Substitutions in a minibinder against glutathione S-transferase

The target is a glutathione S-transferase from Eumalacostraca.

Target sequence: MWESRAICSYLANQHGKEDLYPKDAKIRSKIDFLMYFDMGTLYHRFGEYVYPVMFRGEDTPNPEKLEKLHEALGWLDGYLEGHNWAVGNNITIADHVLVSTVSTFEAAGIDVAKYSNVAAWLERSKTTMPGYAEVNQPGADAFGKMAKAKFGSS

Starting binder: MIGEFLAEVFYEFSFVLLFLRYLEHDRKNSDDGDDDDDREELFEDYKMVRDAFERIAREFERLFREERRR

Folding the sequences together gives this model.
Amino acid sequence: MWESRAICSYLANQHGKEDLYPKDAKIRSKIDFLMYFDMGTLYHRFGEYVYPVMFRGEDTPNPEKLEKLHEALGWLDGYLEGHNWAVGNNITIADHVLVSTVSTFEAAGIDVAKYSNVAAWLERSKTTMPGYAEVNQPGADAFGKMAKAKFGSS
Amino acid sequence: MIGEFLAEVFYEFSFVLLFLRYLEHDRKNSDDGDDDDDREELFEDYKMVRDAFERIAREFERLFREERRR
Repeated sequence: MWESRAICSYLANQHGKEDLYPKDAKIRSKIDFLMYFDMGTLYHRFGEYVYPVMFRGEDTPNPEKLEKLHEALGWLDGYLEGHNWAVGNNITIADHVLVSTVSTFEAAGIDVAKYSNVAAWLERSKTTMPGYAEVNQPGADAFGKMAKAKFGSS
Repeated sequence: MIGEFLAEVFYEFSFVLLFLRYLEHDRKNSDDGDDDDDREELFEDYKMVRDAFERIAREFERLFREERRR
């Protein structure tokens, strides 16, 4: 059994400094919440919107699924309110997971920039995470091109 | 089915790579006496995951090329 968010937790505990995944119960629970939110809500709703068109032969995107995805982005925007990072003002593993998710949405044509806290957080991530331009953006762009090819061929 | 599985793996590997790159960079800038061996382990882990990700990305691209020709 394999879970990439658990791999990030392991890596933070084994190799990271304590502030990336602090042992304080309140802070750690917020980080865990955001990683579960990403998996169970944010990316899940993105998949429900794009996978039928990308992989299941459906010709028409479902606007109700898109609306549910924007609802989840609105929640993320609210979680970022008043904070430099997803949990307070210190970068954590939650930011790395969420950045990959949200940058994939952006590359697929989802209007994430309408959420001002999300937009500011993405810009901050670009200057803070050396892998953003090197690894994350090319991967997100590749995914987005494939999604747009299916959505644009209608 | 196989395309959705590859998309899930592709997405999940991307944030593991993002975080591994961050950790490797953070260790590079540290003056801690244990960092040289730890950094080499992180770099080996990064390379292994990157190589697996590149193989998955090629297969994902191949599947999309096949579907587009239909």

The structures and the effects on binding described here all came from computation, and none was measured in an experiment.

1. The first variant combined Y22Q in the binder's first helix with D45I in its second. The starting design had no reliable placement on the target, so neither old residue had known partners. Predicted binding was essentially unchanged. The variant also failed to settle into a position, and the starting design remained the template.

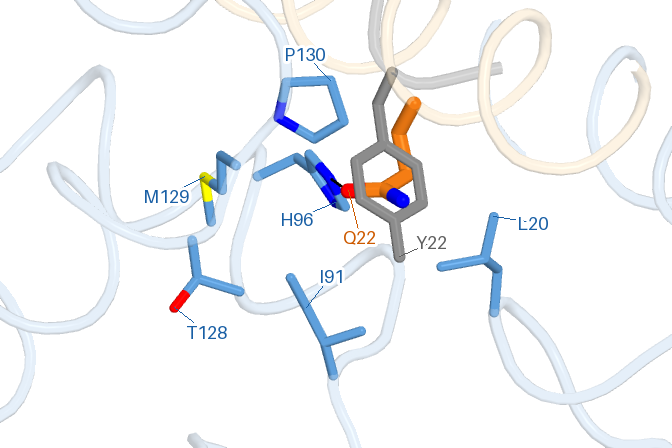
Y22Q is shown near target L20, I91 and H96, with the old side chain gray, the new one orange and target residues blue. Each close-up shows one of several predicted models, with close polar atoms joined by dashes; the description keeps to bonds found in a majority of the models.

2. F15A and F19A removed two aromatic rings from the first helix, neither with assignable contacts. The modelled interaction stayed about level. The binding mode was still uncertain, which left the role of these rings open, and the template was kept.

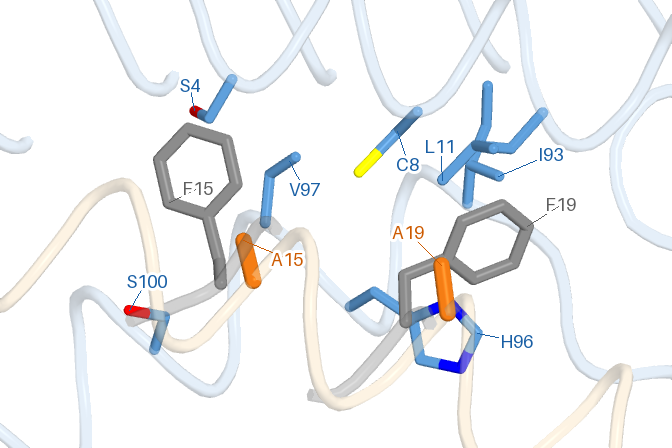
F15A and F19A are shown with target C8, I93, H96 and V97.

3. S14R, D26N and R50K were applied to the same unplaced binder. Predicted binding became stronger, and this variant became the template. It had a defined position, with R14 hydrogen bonding to target S100, T104 and N136 and lying against G139 and A140. Binder N26 and K50 found no consistent partners. Arginine's reach and multiple hydrogen-bond donors probably anchored the helix, although S14R was not tested alone.

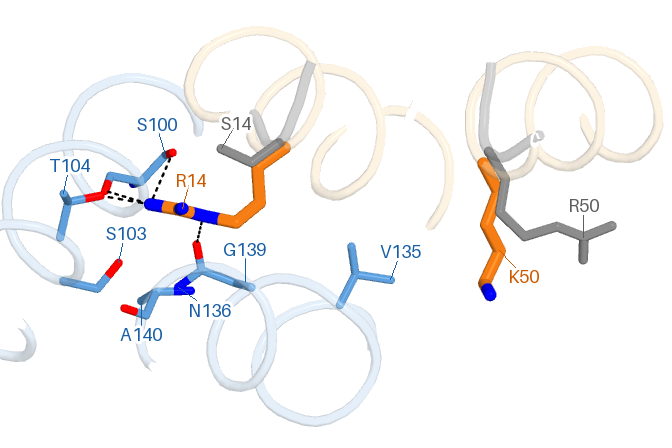
S14R and R50K are shown with target S100, T104 and N136.

4. F15S replaced a ring nestled among target S4, R5, C8, V97 and S100, while V16I enlarged a residue touching target S4 and I7. There was no appreciable change in predicted binding, so the template stood. Binder S15 hydrogen bonded to target S100, and I16 kept the valine's partners. New polar contacts may have offset the lost aromatic packing.

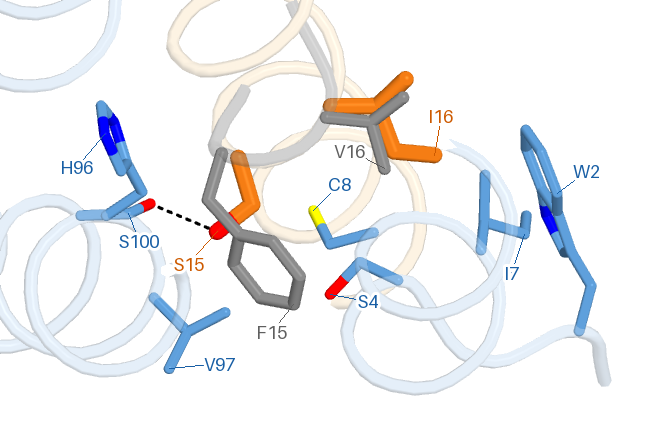
F15S and V16I are shown with target S4, I7, V97 and S100.

5. Y22W was paired with F60H. The tyrosine had rested on target L20, I91 and H96, and the phenylalanine, in the second helix, on target F143 and M146. The modelled interaction got weaker, and the variant was dropped. It no longer had a dependable position. Tryptophan may have been too bulky, or histidine too polar for its greasy neighbors.

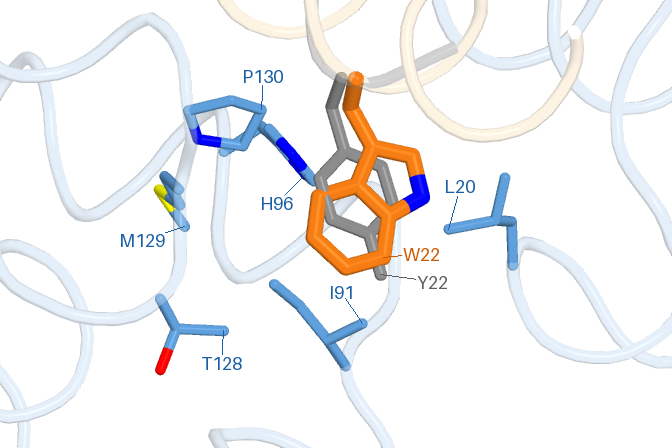
Y22W is shown with target L20, I91 and H96.

6. F15D and R21E introduced two acids. Binder F15 had occupied the patch around target C8 and V97, while R21 had touched target P130 and G131 and formed a salt bridge with E134. Predicted binding weakened, leaving the template in place. The binder's placement again became uncertain. Burying a carboxylate near target V97 would probably be costly, as would facing target E134 with a like charge.

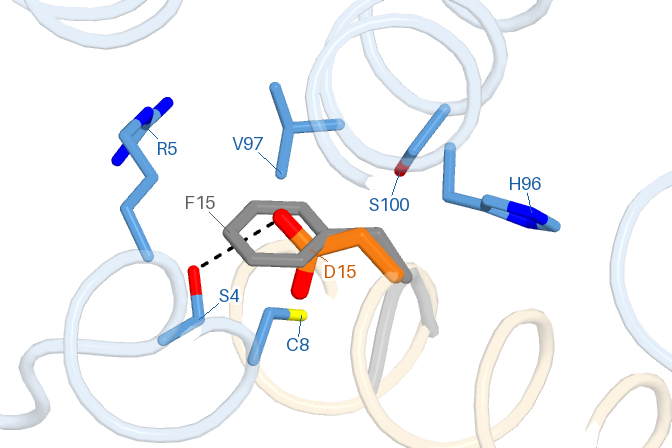
F15D is shown with target C8, V97 and S100.

7. Y11L, E12G and F64L came next. Binder Y11 had hydrogen bonded to target R5, D38 and T101, E12 had hydrogen bonded to target S4 while lying near the like-charged E3, and F64 had touched target M146. The modelled interaction was about as strong as before, and the template was retained. Binder L11 still packed against target Y43 and S100, G12 only grazed target S4, and L64 reached target F55 as well as M146. Extra packing and relief of charge repulsion may have balanced the missing hydrogen bonds.

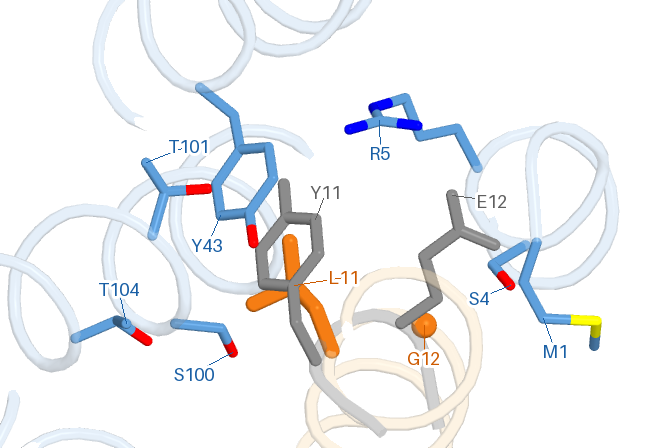
Y11L and E12G are shown with target S4, R5, Y43 and S100.

8. This variant carried E4Q, F19V, Y22Q and R39I. Binder E4 had formed a salt bridge with target R56, F19 had spread over target C8, L11, A12, L20, I93 and H96, and Y22 had lain on target L20, I91 and H96. Binder R39 had no regular partner. Predicted binding was stronger, and all four were carried forward. Q4 hydrogen bonded to target R56, and V19 kept target C8, I93 and H96. Q22 preserved the tyrosine's packing, adding target P130 and a hydrogen bond to H96, while I39 stayed out of contact. Smaller side chains at 19 and 22 may have seated the helix better.

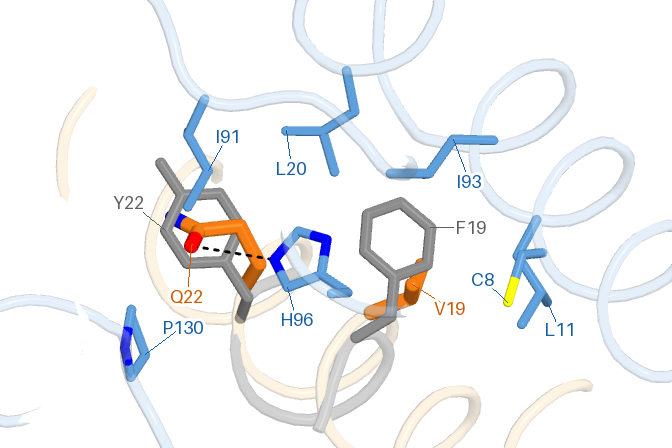
F19V and Y22Q are shown with target C8, I91, I93 and H96.

9. F13L and F53Y changed two phenylalanines that lacked lasting contact with the target. The modelled interaction got stronger, making this the new template. Binder L13 still had no partner, and Y53 merely brushed target V135 and G139, so their own contacts hardly explain the gain. A small repositioning may have helped, since binder D35 gained a salt bridge with target K17 and F10 reached target G139.

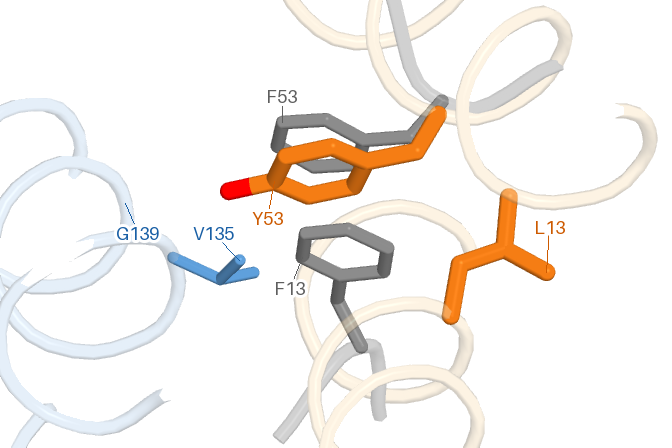
F53Y and F13L are shown with target V135 and G139, the old binder being overlaid on the new pose.

10. Y11F, Q22Y, L23Y and F64W were made together. Binder Y11 had hydrogen bonded to target R5 and D38, Q22 had lain beside target H96, L23 had touched target L11, A12, H15 and L20, and F64 target M146 and A149. Predicted binding was far weaker, and the variant was discarded. F11 kept its packing but lost its hydrogen bonds, and Y22 packed as the glutamine had. Y23 traded target L11 for G16, and W64 traded target A149 for K145. Because leucine at 11 had been tolerated in variant 7, the added bulk may have mattered more than the missing hydroxyl.

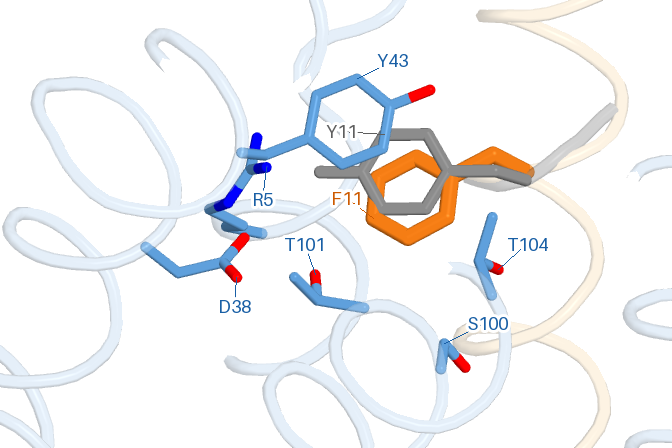
Y11F is shown with target R5, D38, Y43 and T101.

11. A7F enlarged a residue facing target F55 and F143. Alongside it, F15A trimmed the ring on the target's C8 and V97 patch, and R21A shortened a side chain lying on target P130 and G131. The modelled interaction got much weaker, and none was kept. F7 additionally reached target Y51, but A15 retained only target V97 and A21 only target P130. Crowding at 7, lost packing or both could have been responsible.

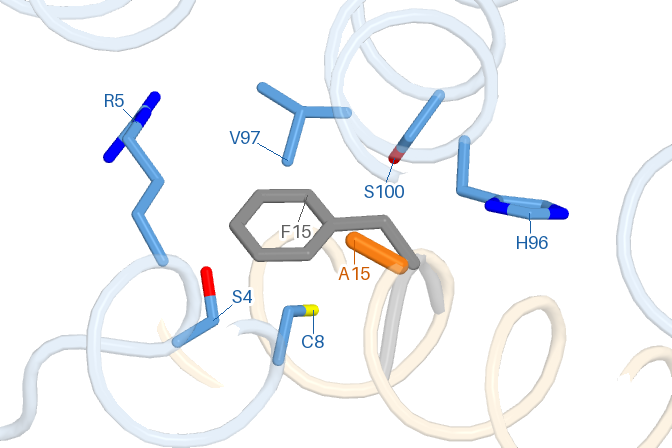
F15A is shown with target C8, V97 and S100.

12. E12Y, L20M and L23F altered the first helix. Binder E12 had a hydrogen bond to target S4 and a salt bridge with R5, both leucines touched target L11, and L23 also met target A12, H15 and L20. The result was far weaker predicted binding, so the template stayed. Y12 touched target M1 and S4 without polar bonds, M20 kept target L11, and F23 exchanged target H15 for G16. Binder D38 also lost target H15. As in variant 10, a ring at 23 may have fitted poorly.

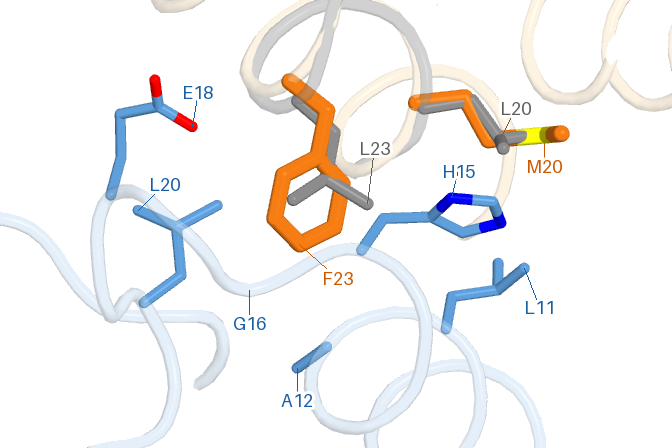
L23F and L20M are shown with target L11, H15, G16 and L20.

13. Q4Y, L17H, D35Y and F64Y were combined. Binder Q4 had hydrogen bonded to target R56, L17 had touched target V135, D35 had paired with target K17, and F64 had rested on target M146 and A149. Predicted binding came out weaker, and the set was rejected. Y4 packed on target Y51 and F55 without the hydrogen bond, H17 stayed on target V135, and Y64 lost steady contact. Y35 gained a hydrogen bond to target D19, but binder positions 32 and 35 both lost their salt bridges to target K17, a plausible cost.

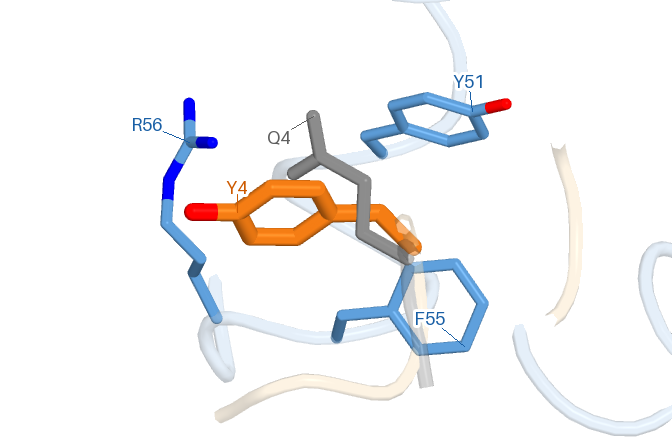
Q4Y is shown with target Y51, F55 and R56.

14. F15S returned with D38S and F64L. Binder F15 still covered the patch around target V97, D38 hydrogen bonded to target H15, and F64 touched target M146 and A149. The modelled interaction weakened, and the template was unchanged. S15 kept only target V97, S38 had no stable partner, and L64 kept only target M146. F15S and F64L had each appeared in a neutral variant, so suspicion fell on D38S or on the combined loss of contacts.

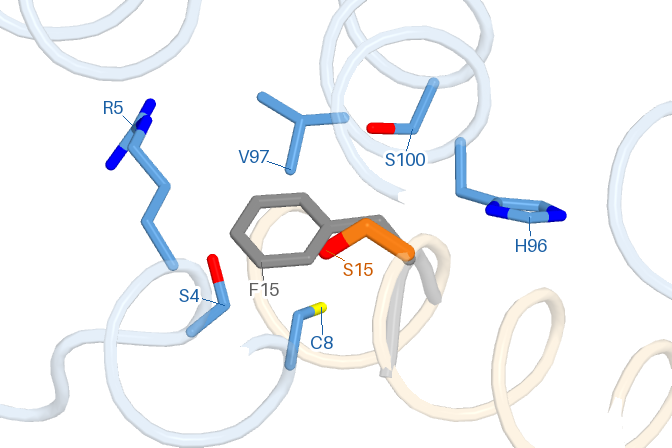
F15S is shown with target C8, V97 and S100.

15. F15S was next joined by E24I, D45I and E67M. Unlike F15 in its patch around target V97, the three acids had contributed little contact: E24 had no steady partner, D45 skimmed target L11 and H15, and E67 skimmed target M54. Predicted binding grew stronger, and this variant became the template. S15 touched target V97 and hydrogen bonded through its backbone to target S100, while I24 and I45 made little or no contact. M67 lay against target M146 and K150, plausibly extending the second helix's nonpolar grip. Given its mixed history, serine at 15 could not take the credit.

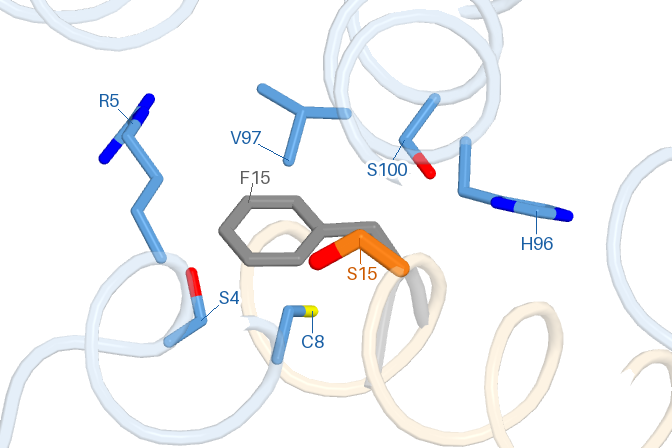
F15S is shown with target S4, V97 and S100.

16. V16A, R27E, F60L and F64L followed. Binder V16 had touched target S4 and I7, R27 had hydrogen bonded to the backbone of target H15 beside the like-charged K17, and both phenylalanines had packed on target M146. Little changed in the modelled interaction, and the template was kept. E27 formed a salt bridge with target K17, both leucines met target F55 and M146, and A16 made only glancing contacts. Better charge pairing may have offset lighter packing.

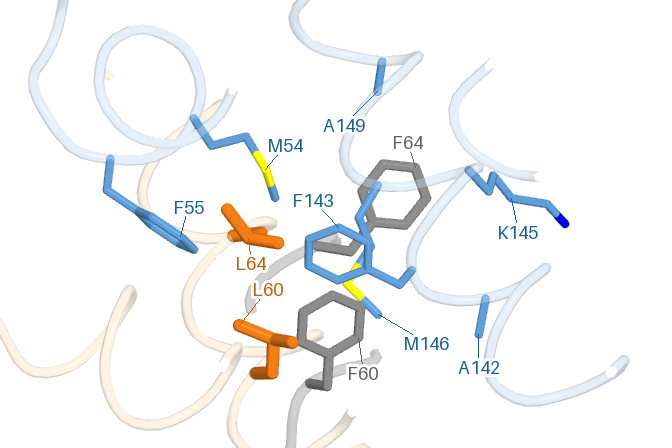
F60L and F64L are shown with target F55, F143 and M146.

17. R14K was combined with L23M and L63R. Binder R14 had hydrogen bonded to target T104 and N136, L23 had touched target L11, H15 and L20, and L63 had packed on target F55 and M146. Predicted binding was weaker, and the substitutions were not adopted. K14 bonded to target T104 and the S100 backbone but no longer to N136, M23 lost target L20, and R63 lost consistent contact. Lysine's fewer donors and a charge placed at a hydrophobic patch were both plausible causes.

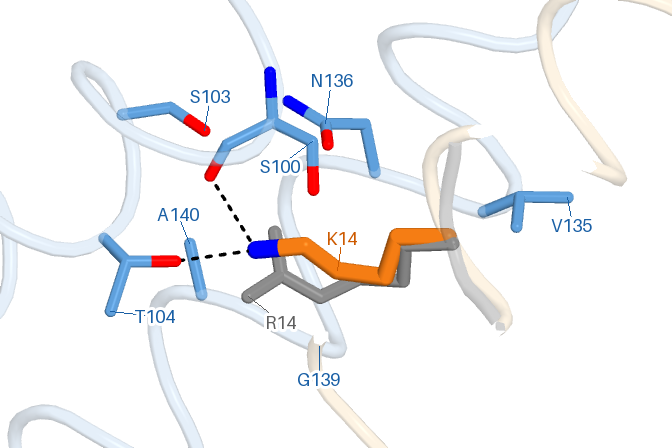
R14K is shown with target S100, T104 and N136.

Variant 15 was the best overall, accumulating the substitutions of variants 3, 8, 9 and 15. Its modelled interface was well defined, and its predicted binding was far stronger than that of the starting design.

Final binder: MIGQFLAEVFYELRSVLLVLRQLIHNRKNSDDGDDDDDIEELFEIYKMVKDAYERIAREFERLFREMRRR

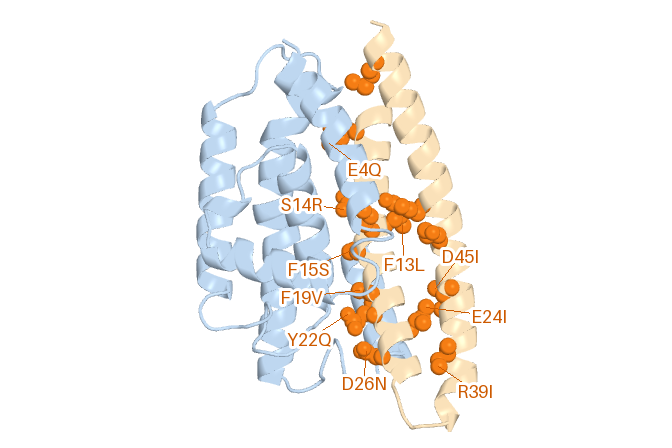
The final complex is shown with the target pale blue, the binder pale orange and side chains that differ from the start as orange spheres.

Although substitutions were always tested in groups, the predictions favored a recognizable pattern. The binder's first helix carried most of the interface, with arginine at 14 bonding to target T104 and N136, and tyrosine at 11 reaching target R5, D38 and T101, though leucine there was tolerated. Glutamines at binder positions 4 and 22 combined packing with hydrogen bonds to target R56 and H96, respectively. Compact nonpolar residues suited binder positions 7, 19 and 23, while 15 accepted phenylalanine or serine.

In the second helix, the predictions favored hydrophobic side chains at 60, 63, 64 and 67 around target M146, along with acids at 35 and the nearby loop position 32 facing target K17. They argued, less specifically, against rings at binder positions 7, 12 and 23, tryptophan at 22 or 64, acids at 15 or 21, and polar or charged groups against the target's F55, F143 and M146 patch.